Designing a minibinder against a helix-turn-helix domain protein

A methionine lies on a strand of the target, its greasy side chain near a phenylalanine and a proline. Alongside it is a helical patch rich in arginine, with an aspartate in its midst. Together they form a site on a helix-turn-helix domain containing protein, and facing them is a helical minibinder of 93 residues.

The target sequence: MTRSFNTRANRPTRKSQVLTHLLSGRTLTQGEATVLGYGTRLAARVLDLKRDGHNIQTKMKFDIHGNPYGEYKLLTVKPHQRAA

The starting binder: SFKELYRAFQRMLKEGKTNFKNFFIELNEESKSMSPIFTEDFLAEIFLKIYEKKGEKALKEAVELYNALTDDPKEKEEIQEIVADIIEVMEKQ

Structure prediction before any mutation:
Amino acid sequence: MTRSFNTRANRPTRKSQVLTHLLSGRTLTQGEATVLGYGTRLAARVLDLKRDGHNIQTKMKFDIHGNPYGEYKLLTVKPHQRAA
Amino acid sequence: SFKELYRAFQRMLKEGKTNFKNFFIELNEESKSMSPIFTEDFLAEIFLKIYEKKGEKALKEAVELYNALTDDPKEKEEIQEIVADIIEVMEKQ
């Protein structure tokens, strides 16, 4: 089987690209997402991921010009750590 | 500035304030000279926190206040998308 062609179904989506980035433990901002090719609507992708149950923290930051931007981080789901 | 607006917003939430009209008037004025991309993160966070702290009715009232201040139909559409996503997130938990 060739994987060409219908490979549009195999292309990473914006949502999956963002999730993969956040799963690596890195934070993500809209500026970074634009450069990395994840699209220009990072806030919407983060809401999509929150809707899927991912625990994503937003830290509101401000650049040297006072422009607001969100810094997003996937928070670790608390595992069953109890050995009590 | 947006930083001062955000700090004021956080204070309003801590104090249990429910009237965000003056906040949104100031936010709209600060936003006029900037690209919408710079404000989408801010608006998403503001509306999400309103829902988290005050519930869906408060979110819808806040959206009505902000929509009354903007004449840009593209911004109104983006806000509606953000708000719909927030409601779905919070209904699922």

Every structure and every change in binding here is computed, not measured. Mutations are always in the binder, and each design is built on the running best and compared with it.

Q: Where does Tyr6 to Trp land in the predictions, relative to the starting binder?

A: Below it. Both rings, on helix 1, rest against target Met60 and Phe62. Elsewhere, binder Asp41 loses its hydrogen bond to target Tyr72, and binder Asp85 shifts from target Leu47 toward Ala44 and Arg41. The cost may lie in that rearrangement more than in the ring itself.

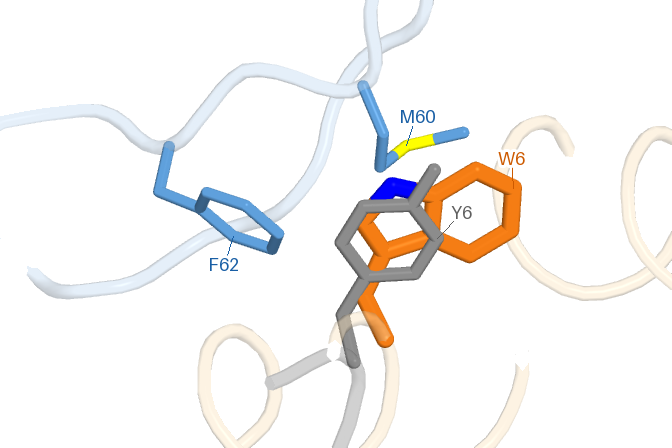
Tyr6 to Trp beside target Met60 and Phe62, with the old side chain gray, the new one orange and the target's residues blue. In every panel, a dashed line is a polar contact in that particular model; the text follows the consensus of the predictions, so the two can differ.

Q: How does Phe42 to His compare with the running best in predicted affinity?

A: It falls far short. Phe42, on helix 3, nestles against target Met60 and Pro68, while the histidine version cannot be placed reliably. A smaller, more polar ring probably makes a poor partner for this greasy patch.

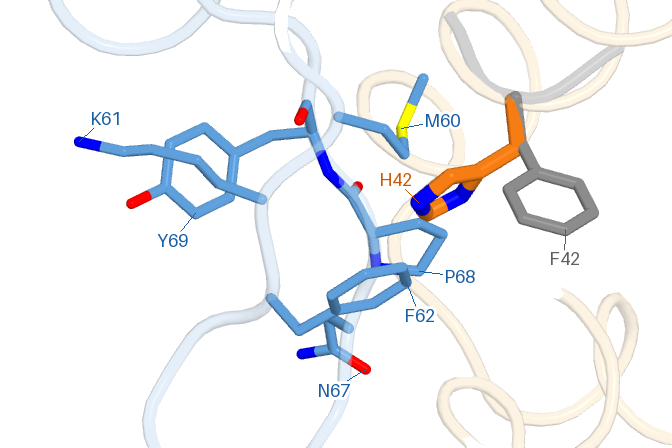
Phe42 to His, laid onto the earlier pose, near target Met60, Phe62 and Pro68.

Q: Would Phe2 to Leu, Met34 to His, Phe42 to Met and Glu88 to Asp together be expected to weaken binding, or strengthen it?

A: Weaken it greatly, most likely. The original residues meet target Phe62, Pro68, Asn67, Met60 and Arg51, and no dependable complex emerges without them. Losing the Phe42 ring is a suspect, but the mutations cannot be judged separately.

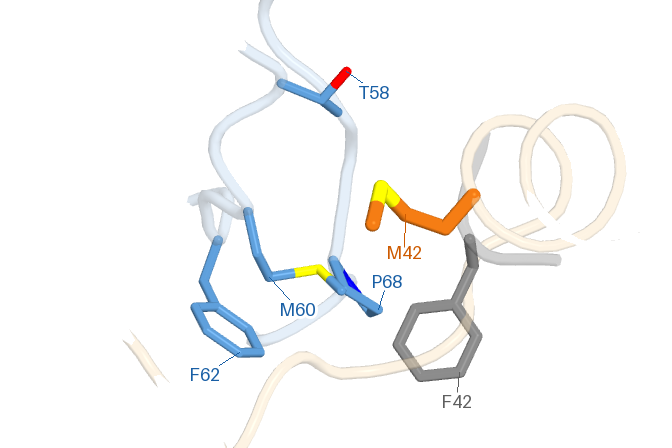
Phe42 to Met with target Thr58, Met60, Phe62 and Pro68.

Q: Where does Asp85 to Arg rank against the running best?

A: Far above it in the predictions. On helix 5, the aspartate forms a salt bridge with target Arg51 but sits close to target Asp48, a like charge. Arginine pairs with Asp48 instead and lies along target Ala44 and Leu47, while binder Ile82 also reaches Ala44. Turning repulsion into attraction seems to outweigh both the lost bridge and the nearby positive charge of target Arg45. This becomes the running best.

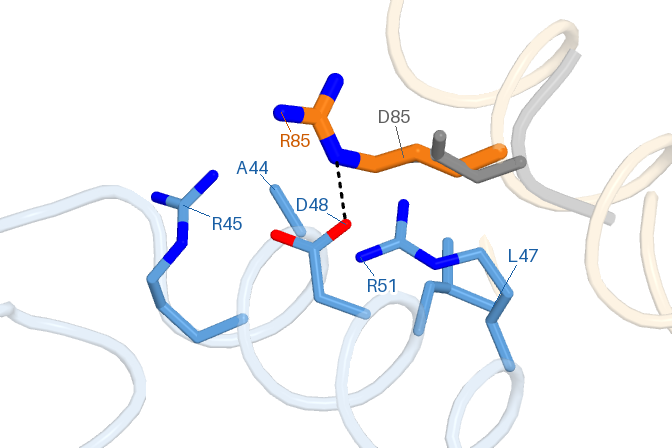
Asp85 to Arg among target Ala44, Arg45, Leu47, Asp48 and Arg51.

Q: How does the modelled affinity of Glu40 to Tyr compare?

A: It is far lower. Glu40, on helix 3, makes a salt bridge with target Arg41. Tyrosine touches that arginine plus target Ala43 and Ala44, but has no charge to offer, and binder Ile82 loses touch with target Ala44 and Leu47. Added bulk apparently cannot replace the charge pair, even though binder Glu78 now bridges to Arg41.

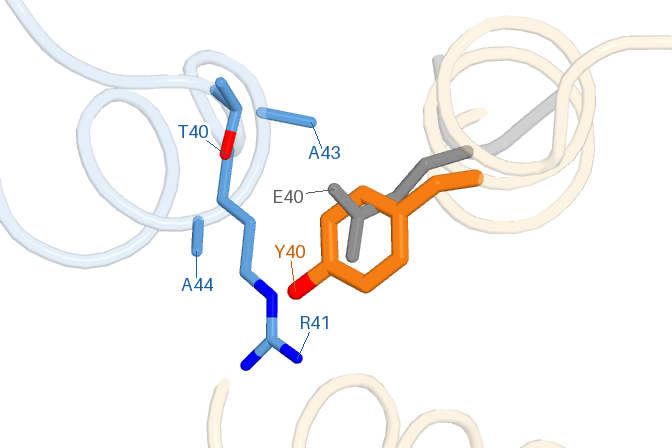
Glu40 to Tyr near target Thr40, Arg41, Ala43 and Ala44.

Q: Would a design with Phe2 to Leu, Thr39 to Val, Glu45 to Asp and Ile82 to Arg be predicted to bind more weakly, or more strongly?

A: Much more weakly, with no settled binding position. Ile82 normally lies against target Ala43, Ala44 and Leu47, a nonpolar spot where a charge could be awkward. Phe2 and Glu45 also touch the target, unlike Thr39, so the blame stays open.

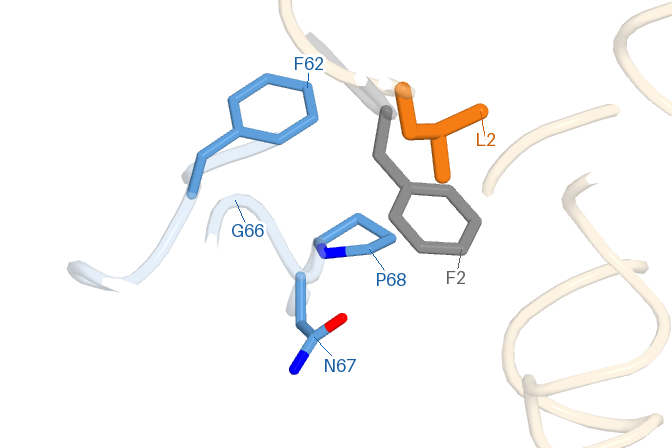
Phe2 to Leu near target Phe62, Asn67 and Pro68.

Q: Where do the predictions put Phe2 to Ile, Tyr6 to Phe, Glu78 to Lys and Arg85 to Asp, taken together?

A: Far below the running best, and the placement is uncertain. Asp85 gives up the pairing with target Asp48, Lys78 puts a positive charge where glutamate touched target Arg41, and both aromatic contacts with target Phe62 change. Any of these could contribute.

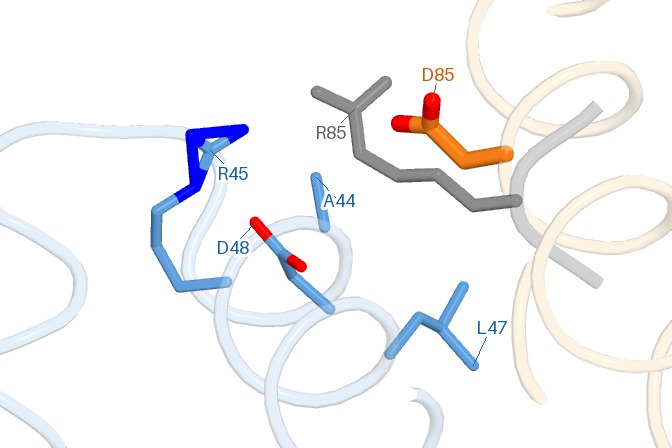
Arg85 to Asp beside target Ala44, Arg45, Leu47 and Asp48.

Q: How does a design with Tyr6 to Asp, Glu45 to Leu, Val89 to Ile and Gln93 to Glu compare in computed affinity?

A: It falls well short, without a trustworthy docked structure. Swapping the ring beside target Met60 and Phe62 for a small acid looks costly. However, Glu45 touches target Thr58 and Met60, and Val89 touches target Leu47, Lys50 and Arg51, so there are other candidates.

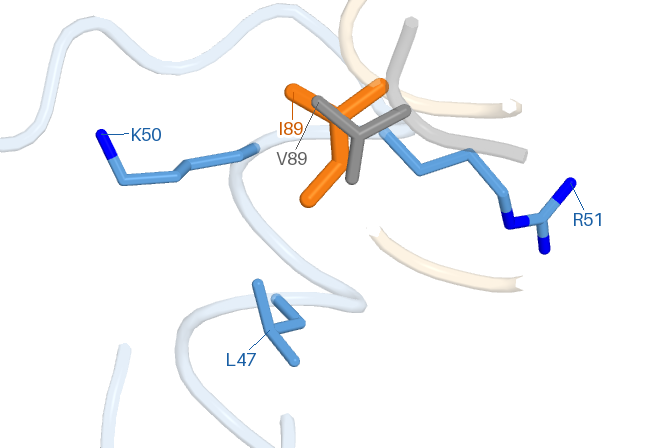
Val89 to Ile with target Leu47, Lys50 and Arg51.

Q: Would Glu45 to Asn be expected to bind more weakly than the running best, or more strongly?

A: Probably neither. Asparagine keeps this helix 3 position against target Thr58 and Met60 and adds hydrogen bonds to target Thr58 and Tyr72. Meanwhile binder Asp41 loses some contact with target Tyr69 and Gly70, which may cancel the gain. Glu45 stays.

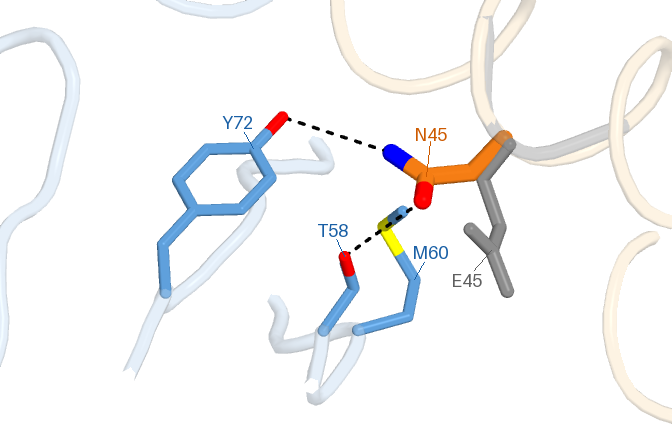
Glu45 to Asn beside target Thr58, Met60 and Tyr72.

Q: Where does Tyr6 to Trp land now that the binder carries Arg85?

A: Above the running best, by prediction. The ring again meets target Met60 and Phe62, but this time the bond from binder Asp41 to target Tyr72 is not lost, and binder Glu78 gains a backbone hydrogen bond with target Arg41. Perhaps Arg85 steadies the complex enough for the larger ring to pay off, though the local contacts do not explain the reversal. Trp6 is carried forward.

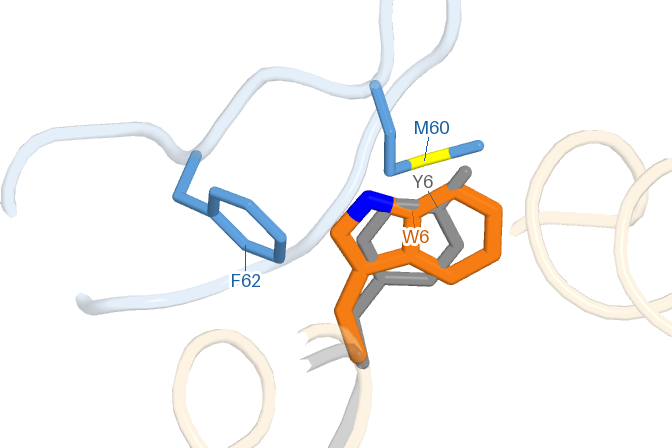
Tyr6 to Trp against target Met60 and Phe62.

Q: How does Ile37 to Thr compare in predicted affinity?

A: It matches the running best closely. Neither side chain at this helix 3 position keeps steady contact with the target here, so the added polarity probably matters little. Ile37 stays.

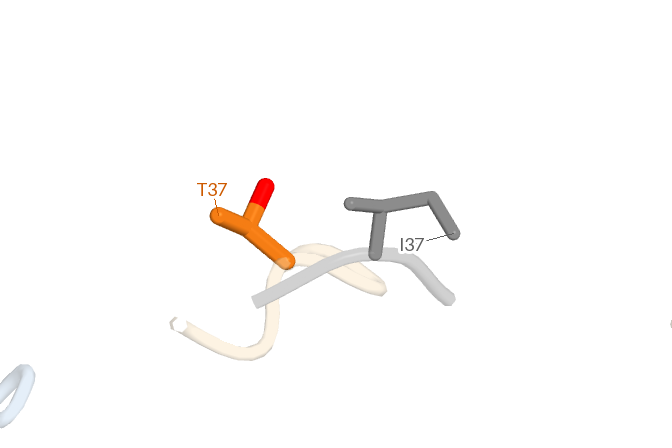
Ile37 to Thr, with the old binder laid onto the new pose and no target residue close enough to draw.

Q: Would Lys3 to Asp, Trp6 to Phe, Arg85 to Tyr and Lys92 to Ser together be expected to loosen binding, or tighten it?

A: Loosen it greatly, most likely, and the design finds no convincing fit. Tyrosine cannot form Arg85's salt bridge with target Asp48. The residues facing target Met60, Phe62 and Arg51 change too, so that is only one possible cause.

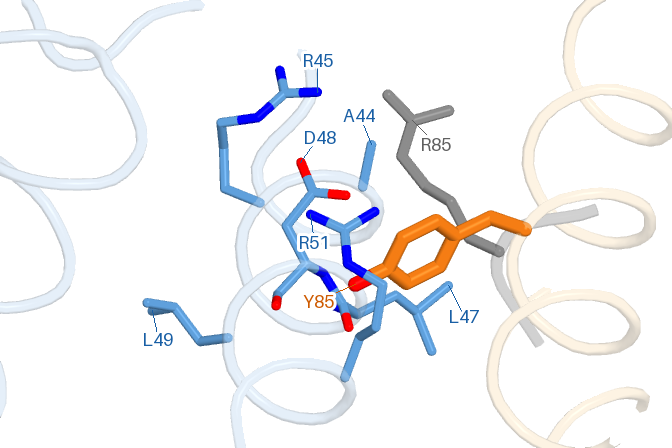
Arg85 to Tyr, laid onto the earlier pose, near target Ala44, Leu47, Asp48 and Arg51.

Q: Where does a design with Met34 to Leu, Phe38 to Gln, Lys54 to Leu and Lys92 to Ser land?

A: Above the running best in the predictions. Leu34, in a loop, keeps the methionine's contact with target Asn67. Gln38 grazes target Asn67 and Pro68, where phenylalanine had no lasting contact, and position 54 remains off the interface. Ser92 only brushes target Lys50 and Arg51, and removing a lysine there may ease repulsion. Binder Ile37 also reaches target Thr40. No single mutation can claim the gain, and all four are carried forward.

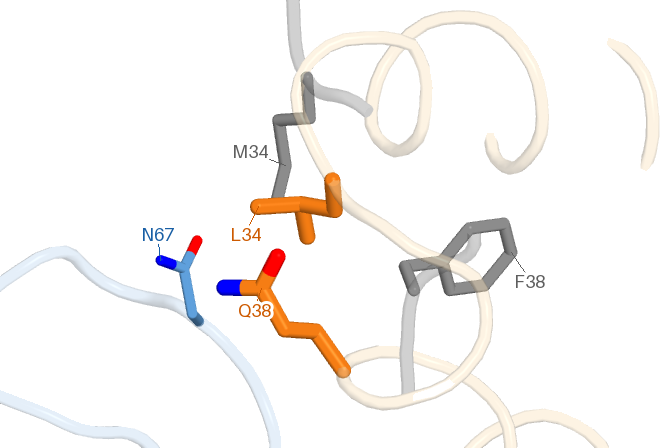
Met34 to Leu and Phe38 to Gln near target Asn67, with the old binder laid onto the new pose.

Q: How do Lys3 to Val, Leu34 to Gln, Gln38 to Leu and Glu40 to Tyr, combined, compare in modelled affinity?

A: They fall far short, leaving the binding position unresolved. Tyr40 removes a salt bridge to target Arg41 and fared badly on its own earlier. Changes beside target Phe62 and Asn67 may add to the damage.

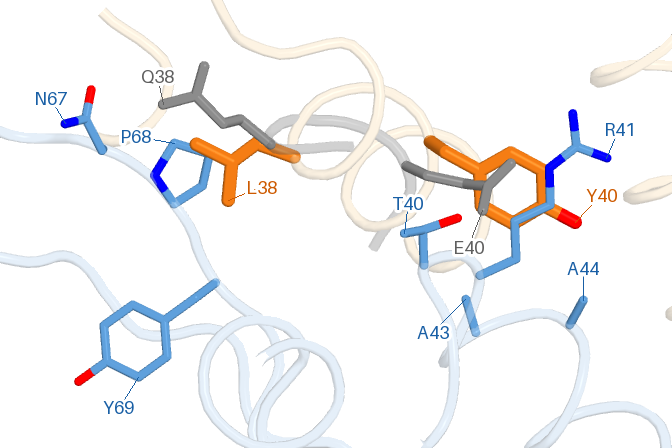
Glu40 to Tyr and Gln38 to Leu near target Arg41, Ala43, Asn67 and Pro68.

Q: Would Glu78 to Met be predicted to bind more weakly, or more strongly?

A: Roughly equally. Glu78, on helix 5, touches target Arg41 and shares a backbone hydrogen bond with it, whereas methionine makes no lasting contact. The interaction seems dispensable, perhaps because binder Glu40 and Glu81 already pair with that arginine. Glu78 stays.

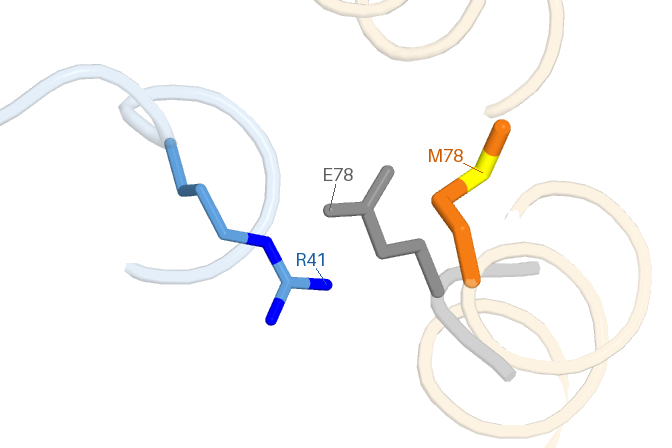
Glu78 to Met beside target Arg41.

Q: Where does Glu40 to Ser rank in the predictions?

A: Below the running best. Serine just skims target Ala43 and gives up the salt bridge to target Arg41. Binder Glu78 picks up a bridge, apparently without making good the loss. With both a large and a small neutral replacement faring worse, the charge at position 40 seems to matter.

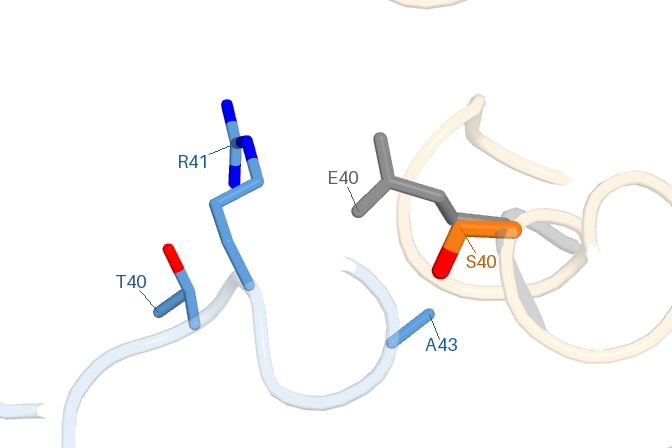
Glu40 to Ser near target Thr40, Arg41 and Ala43.

Q: How does Glu81 to Arg compare in computed affinity?

A: It falls short of the running best. Glu81 reaches from helix 5 to form a salt bridge with target Arg41, while the new arginine finds no steady partner. Binder Asp41 also loses its hydrogen bond to the backbone of target Gly70. The charge reversal probably fails here because the neighboring target residue is itself positive.

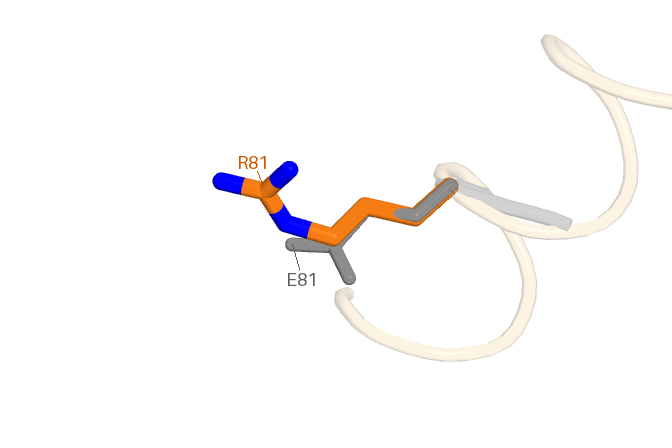
Glu81 to Arg, with the old binder laid onto the new pose and no target residue near enough to draw.

Q: Would Phe2 to Met be expected to weaken binding, or strengthen it?

A: Probably neither. On helix 1, phenylalanine covers target Phe62 and Pro68, and methionine keeps only Pro68. Binder Phe42 now meets Phe62, which may compensate. Phe2 stays.

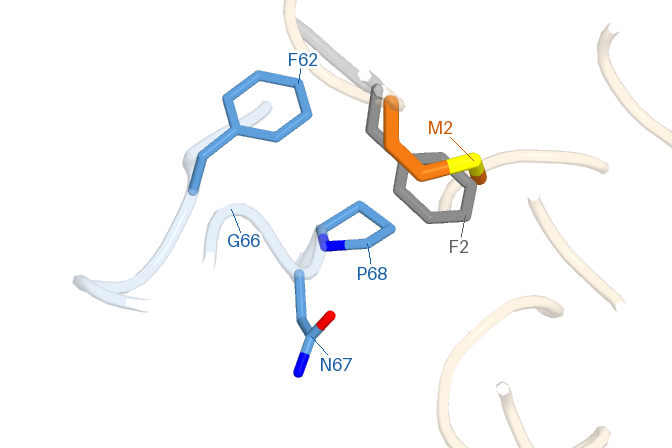
Phe2 to Met beside target Phe62, Asn67 and Pro68.

The best design overall carries Tyr6 to Trp, Met34 to Leu, Phe38 to Gln, Lys54 to Leu, Asp85 to Arg and Lys92 to Ser. It is predicted to bind far better than the start, with a confidently modelled interface.

Its sequence: SFKELWRAFQRMLKEGKTNFKNFFIELNEESKSLSPIQTEDFLAEIFLKIYEKLGEKALKEAVELYNALTDDPKEKEEIQEIVARIIEVMESQ

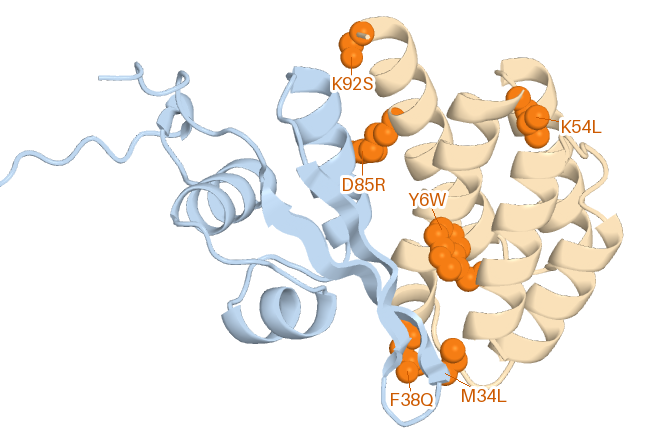
The whole final complex, target pale blue and binder pale orange, with side chains that differ from the start as orange spheres.

The predictions favor a binder that covers target Met60, Phe62 and Pro68 with large nonpolar side chains. Phe42 is central to that cover, position 2 accepts methionine, and tryptophan at position 6 helps only once Arg85 is present. Nearby, binder Asp41 hydrogen bonds to target Gly70 and Tyr72, and position 45 takes glutamate or asparagine.

On the helical side, they favor matching charges residue by residue: binder Arg85 for target Asp48, and binder Glu40 and Glu81 for target Arg41. Binder Glu88 also pairs with target Arg51, while binder Ile82, Ile86 and Val89 surround target Leu47, though none of these is tested alone. Positions 37 and 78 appear more forgiving. What the predictions advise against is histidine at position 42, an acid facing target Asp48, and giving up the acid at position 40 or 81 that holds target Arg41.